User: A tryptophan sits on one helix of this site, close to a stretch of strand. The protein is an AraC-type helix-turn-helix protein from Pseudomonas, possibly just one domain. How do mutations in a 71-residue minibinder affect its binding there?
Target: MLEHVPNAERVVCRTLSGQSPLGQIARTLLAEIWSIEPLPQQQGERLNAAFLDVLSTALDSAFALTDCKRESFQTQQLKRVKQYLLSNLPDAGLTVESIAQATHVSPRTLNRLFAPHGTTVIRWLWQQRLAACHTALLKGRARQASDVALSMGFTNLSHFSRAFKNAYGVSPQQLLVSE
Starting binder: SRLYAQNRFERDGYLTVLTVEEDADGNLTVTKTEAPAAAREAYSPDESDPDYRFLDATVDGVPVHMALRLR

Backbone model:
């Protein structure tokens, strides 16, 4: 690194012994890349990919290049997905596939991001929609609970009412009347 | 006489820089830096520097830029 940059995060992932087999292999690959001129573009790509694979192998699974990158990157990805969902709560057309495409992750990765928290992307979305409905009903700006539910992308009003009562202990109708 | 290698790539508005650096004992330290992509110039070596060799690759669909120095 040549300069300090604000908002940069630096993490030492691993130190490899120069005497270890993988450390020696990594050094040998870099020496070959250094000595070969000119490298054809395809060969250069394969050599860099091989070098990154050696680094991944030399780091244990907890600190492998992919895992180290994945931990920090996964935190950022989860934040991006949550931000996207919060900005698009009313869109009843959201699916795992459309969310994955919009946030640049695979559908499998999308649900894996939420699994450590004991939930799924769709369950989390519905919980946020319920919270937005709860807030809207508390503000007293709706005359019917069904209007609030539809405005937040719920399409099954019986399911909405049941989920709302399970989450908040009262029905949406009860909350609306008791203001 | 110390080895230095840098691989950098960008994804989702963030720059990742992986650095491999040899210490005086011959050990290789792997460091990851993450920064906003706007900071890319701060991590981009001078490509006219004769002490470096530069290699571009695509890994899993992502452009990766390598800079290598064997002092």

Expert: The structures and binding effects are computational estimates that only experiments could confirm. The tryptophan is the target's Trp34, part of a hydrophobic helical surface with Leu30, Ile33, Phe51 and Leu52. The binder's sheet lies against these helices, while its third strand pairs with the target's strand from Glu9 to Leu16.

User: What does Thr29Ile do in that third strand?

Expert: It is predicted to bind better and becomes the current lead. Threonine grazes the target's Val12, Arg14 and Thr15, and isoleucine grazes Cys13, Arg14 and Thr15. Such light contacts explain little, though isoleucine may suit the strand by keeping threonine's branched shape while adding nonpolar surface.

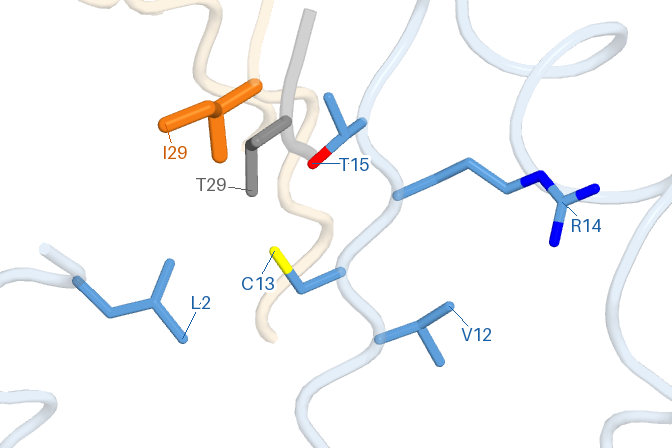
Thr29Ile beside the target's Val12, Cys13, Arg14 and Thr15, with the old side chain gray, the new one orange and target residues blue. Here and below, any dashes link polar atoms that lie close in one sampled model; some don't hold up in repeat predictions, and the text doesn't count them.

User: What about Arg53Glu, in the fourth strand?

Expert: The predicted effect is negative. Arginine lies against the target's Trp34, hydrogen-bonds to its backbone and forms a salt bridge with Glu37. Glutamate keeps only the packing, probably because it cannot donate that hydrogen bond and carries the same charge as Glu37.

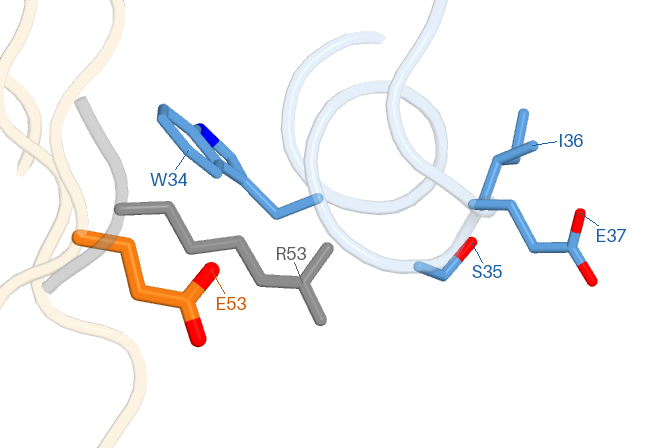
Arg53Glu with the target's Trp34, Ser35, Ile36 and Glu37.

User: And Ser48Asp, in a loop?

Expert: Predicted binding is essentially unchanged, so the current lead stays. Neither side chain makes lasting contact with the target.

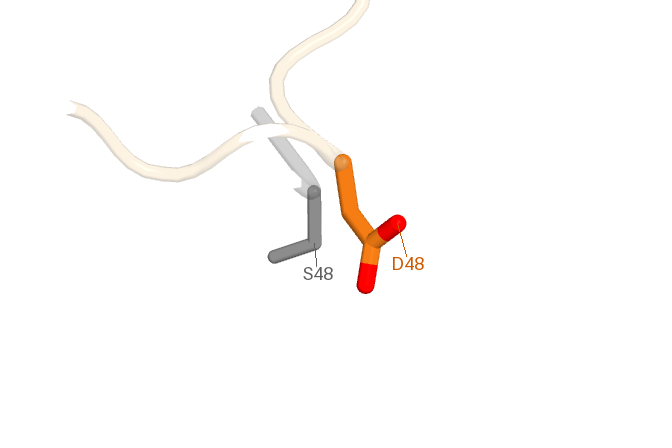
Ser48Asp, with no target residue near enough to draw.

User: How does Arg53Lys + Ala57Lys fare?

Expert: This candidate is predicted to bind worse. Lys53 keeps the packing and backbone hydrogen bond with the target's Trp34 but loses the salt bridge to Glu37. Lys57 touches the target's Asn48 as well as alanine's partner, Glu45, while the binder's Thr58 loses its backbone hydrogen bond to Glu45. Either mutation could be responsible.

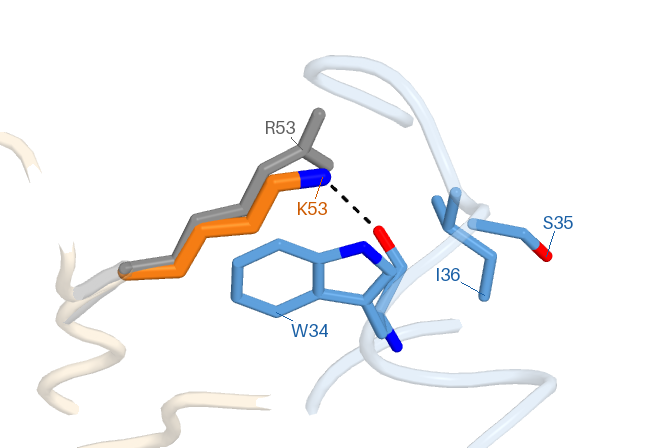
Arg53Lys near the target's Trp34, Ser35 and Ile36, with the old binder laid onto the new pose.

User: What happens with Ala39Asn, in the binder's helix?

Expert: The predicted effect is neutral, and it is not kept. Alanine has no steady partner, and asparagine only brushes the target's Asn7.

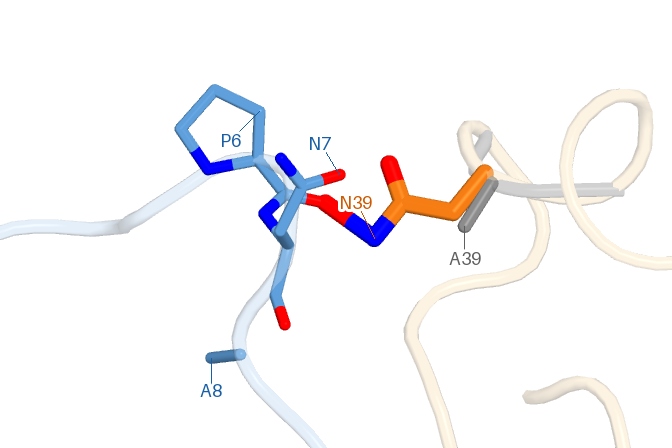
Ala39Asn near the target's Pro6, Asn7 and Ala8, with the old binder laid onto the new pose.

User: What about Arg8Ala + Leu70Ala, in the first and fifth strands?

Expert: The pair is more likely to bind, by the model, and joins Ile29 in the current lead. Position 8 has no stable target contact before or after. Leu70 rests on the target's Leu30 and Trp34, whereas alanine touches only Trp34. The pose shifts: the binder's Leu3 reaches the target's Ala31, its Phe9 reaches Leu65, and its Val20 trades Leu55 for Phe51. Less bulk may let the sheet settle differently, but neither mutation can be credited alone.

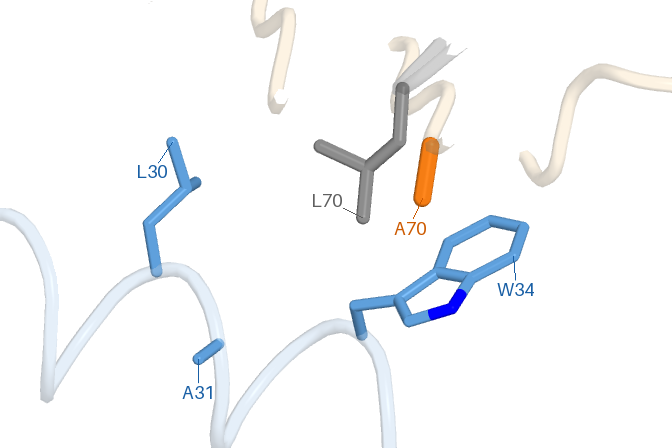
Leu70Ala with the target's Leu30, Ala31 and Trp34.

User: How does Leu18Tyr do, in the second strand?

Expert: It is predicted to bind far worse. Leucine lightly touches the target's Leu52, Leu55, Phe63 and Leu65. Tyrosine presses against Leu59 and Phe63 and hydrogen-bonds to Asp60, but the binder moves, and its Leu3, Phe9 and Leu28 lose contacts. The ring is probably too large for this space.

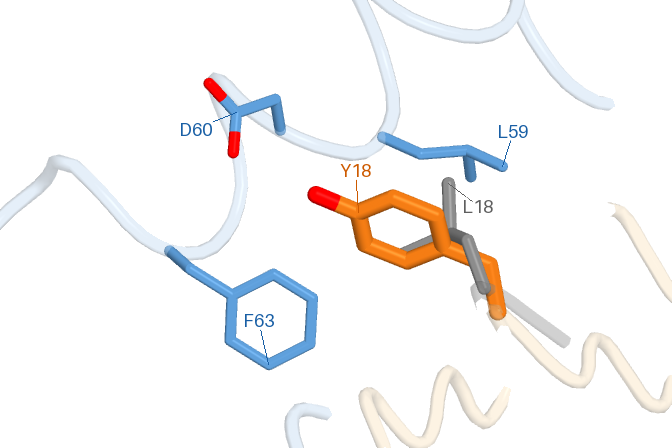
Leu18Tyr with the target's Leu59, Asp60 and Phe63, with the old binder laid onto the new pose.

User: And Asn7Phe, in the first strand?

Expert: The predicted effect is strongly negative. The binder's asparagine hydrogen-bonds to the target's Asn48 and lies against Leu52. Phenylalanine contacts Leu52, Leu55 and Leu59 but gives up the hydrogen bond, while the pose and strand pairing shift. A small polar residue seems to position the sheet better.

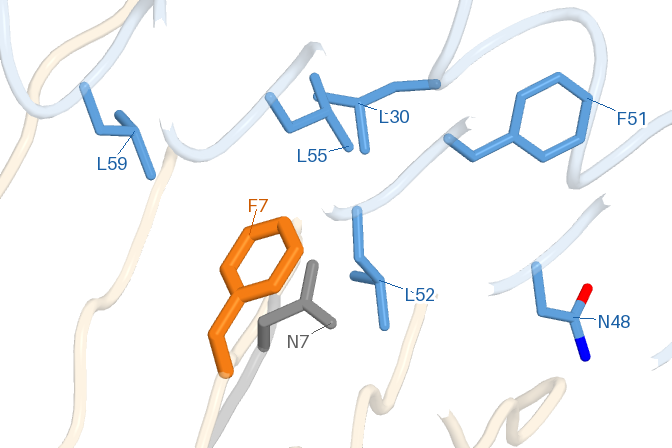
Asn7Phe among the target's Asn48, Phe51, Leu52, Leu55 and Leu59.

User: What does Val30Gln do, in the pairing strand?

Expert: That candidate is much less likely to bind, by the model. Valine sits against the target's Leu59 and Phe63. Glutamine keeps the backbone pairing but leaves those residues, touching Arg14 and hydrogen-bonding to Ser61. The binder shifts, and its Asn7 loses the target's Asn48 and Leu52. This hydrophobic patch likely suits a long polar side chain poorly.

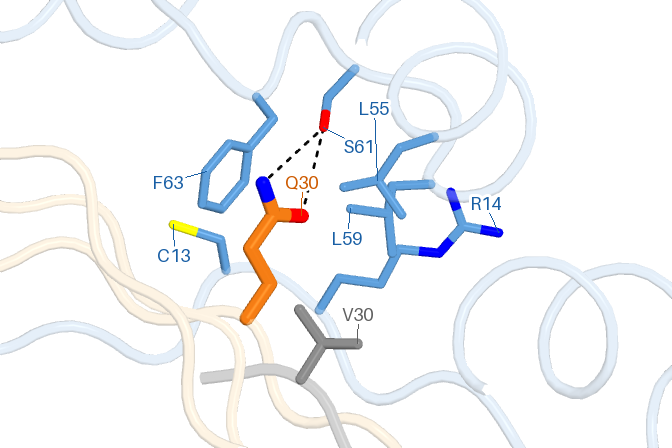
Val30Gln with the target's Arg14, Leu59, Ser61 and Phe63.

User: And Glu34Asp, further along that strand?

Expert: It is predicted to bind better and is carried into the current lead. Glutamate pairs through its backbone with the target's Arg10, and aspartate pairs with both Glu9 and Arg10. The binder's Tyr43 also gains contacts with the target's Val5 and Pro6. The shorter side chain may help this end of the strand lie closer.

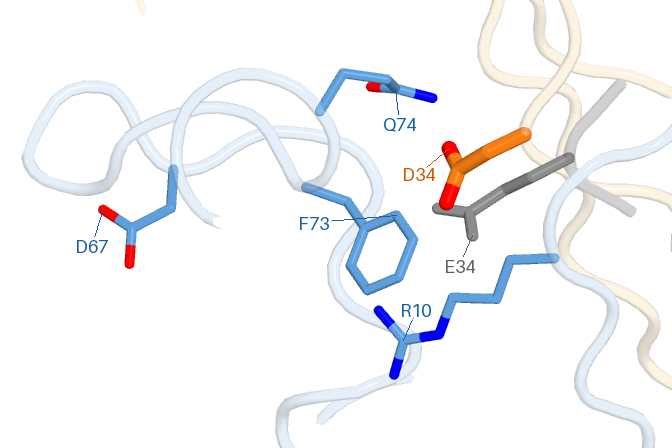
Glu34Asp with the target's Arg10, Asp67, Phe73 and Gln74.

User: What about Val59Thr, in the fourth strand?

Expert: The predicted effect is large and negative. Valine rests on the target's Leu52, while threonine merely skims Glu45, and the binder's Asn7, Phe9 and Tyr14 lose contacts too. The two side chains have similar shapes, so the likely cause is a hydroxyl replacing a methyl in a greasy spot.

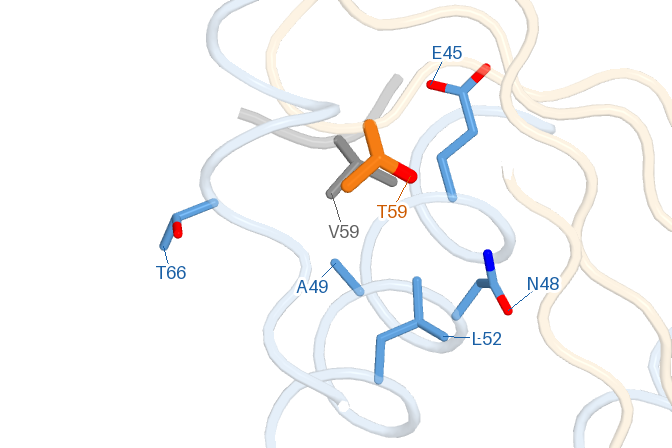
Val59Thr with the target's Glu45, Asn48, Ala49 and Leu52.

User: How does Val62Asn fare, in the fifth strand?

Expert: Predicted binding stays about the same, as does the current lead. Both side chains touch the target's Thr66, so this position appears to tolerate polarity.

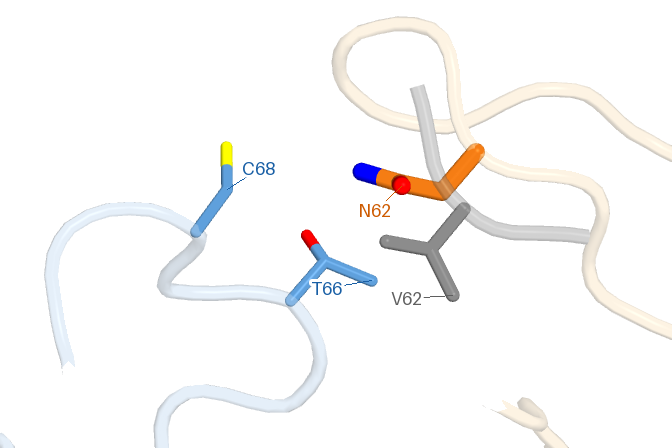
Val62Asn beside the target's Thr66 and Cys68.

User: And Arg53Ala?

Expert: It is predicted to bind far worse. In the current lead, arginine lies on the target's Trp34 and hydrogen-bonds to the backbones of Trp34 and Ile36. Alanine can make no such side-chain bonds, a plausible cause, but its pose is too uncertain for contacts to be read.

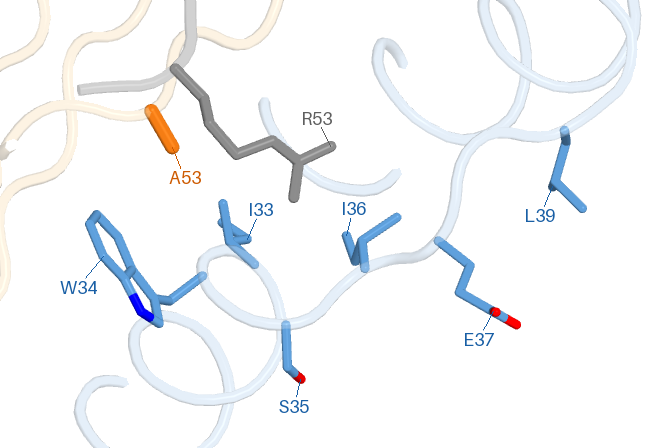
Arg53Ala near the target's Trp34, Ile36 and Glu37.

User: What does Glu22Gln do, in the second strand?

Expert: The predicted effect is negligible, and it is not kept. Glutamate forms a salt bridge with the target's Arg27 in the starting design but only grazes it in the current lead. Glutamine brushes Arg27 and Leu30, so the charge seems dispensable now.

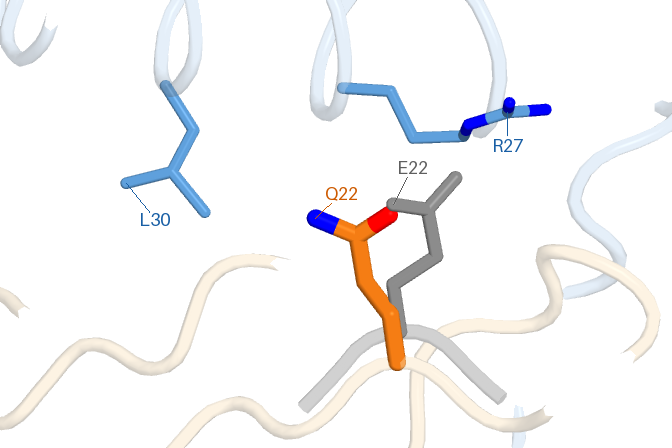
Glu22Gln beside the target's Arg27 and Leu30.

User: What about Arg53Tyr + Val62Ala?

Expert: This pair is far less likely to bind, by the model. Tyrosine still lies on the target's Trp34 but loses the backbone hydrogen bonds to Trp34 and Ile36, and Ala62 loses touch with the target's Thr66. The other results at position 53 cast suspicion on tyrosine, though the two effects cannot be separated.

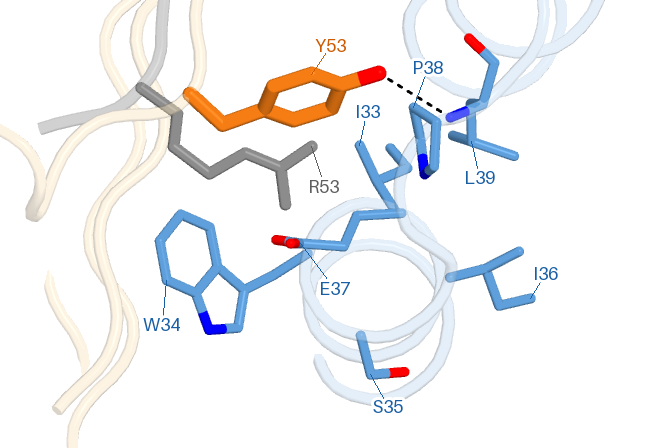
Arg53Tyr with the target's Trp34, Ile36 and Glu37.

User: And Arg53Glu, this time on the current lead?

Expert: It is predicted to bind far worse, a larger setback than before, and no reliable pose emerges. Glutamate presumably cannot replace arginine's hydrogen bonds to the target's Trp34 and Ile36 backbones.

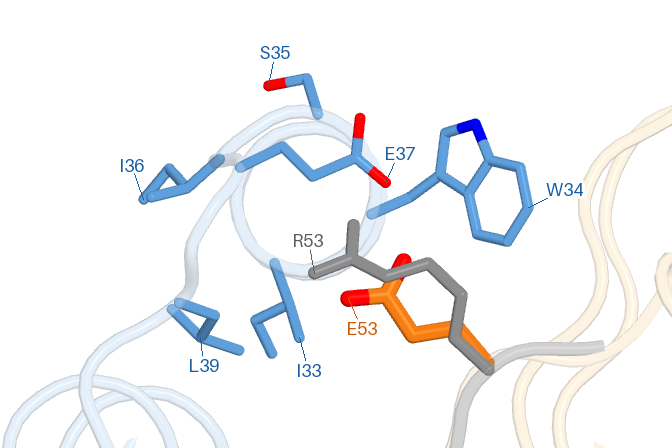
Arg53Glu near the target's Trp34, Ile36 and Glu37, with the variant laid onto the earlier design's pose.

User: What does Lys32Ala do, in the pairing strand?

Expert: The predicted effect is sharply negative. Both residues pair through the backbone with the target's Val12, but only lysine lies across Phe63 and hydrogen-bonds to the backbones of Ala62 and Ala64. Its side chain probably ties the paired strand to the end of that helix.

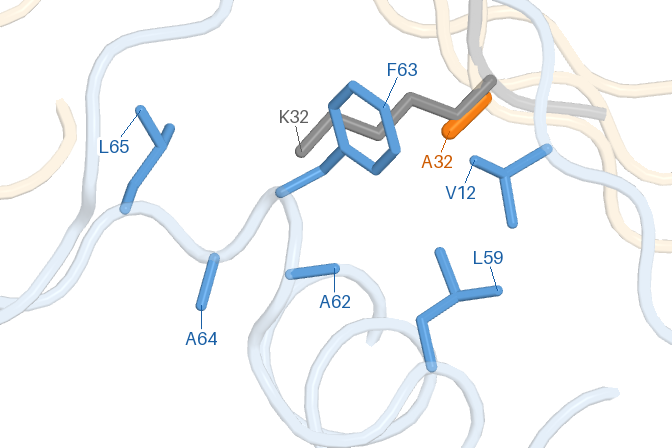
Lys32Ala with the target's Val12, Ala62, Phe63 and Ala64.

User: Which design comes out best overall?

Expert: The one carrying Arg8Ala + Thr29Ile + Glu34Asp + Leu70Ala. It is predicted to bind far better than the starting binder, and its modelled interface is confident.
Final binder: SRLYAQNAFERDGYLTVLTVEEDADGNLIVTKTDAPAAAREAYSPDESDPDYRFLDATVDGVPVHMALRAR

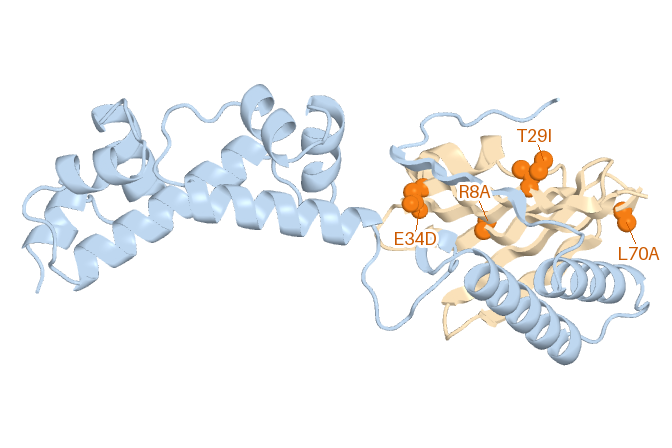
The final complex, with the target pale blue, the binder pale orange and side chains that differ from the start as orange spheres.

User: So what does this target want from a binder?

Expert: The predictions favor a strand paired with the target's Glu9 to Leu16, through the binder's Leu28, Val30, Lys32 and Asp34, with isoleucine at 29. They favor modest nonpolar side chains at binder positions 18, 30 and 59, facing the target's Leu52, Leu59 and Phe63, and asparagine at 7 to meet the target's Asn48.

Long, positively charged side chains that donate hydrogen bonds to the target's backbone also appear important: the binder's Arg53 at Trp34 and Ile36, and its Lys32 at Ala62 and Ala64. Alanines at binder positions 8 and 70 are favored as a pair, while 22, 39, 48 and 62 tolerate the polar mutations tried singly.

The predictions argue against aromatic rings at binder positions 7 or 18, polar side chains at 30 or 59, and replacing Lys32 with alanine or Arg53 with alanine or glutamate.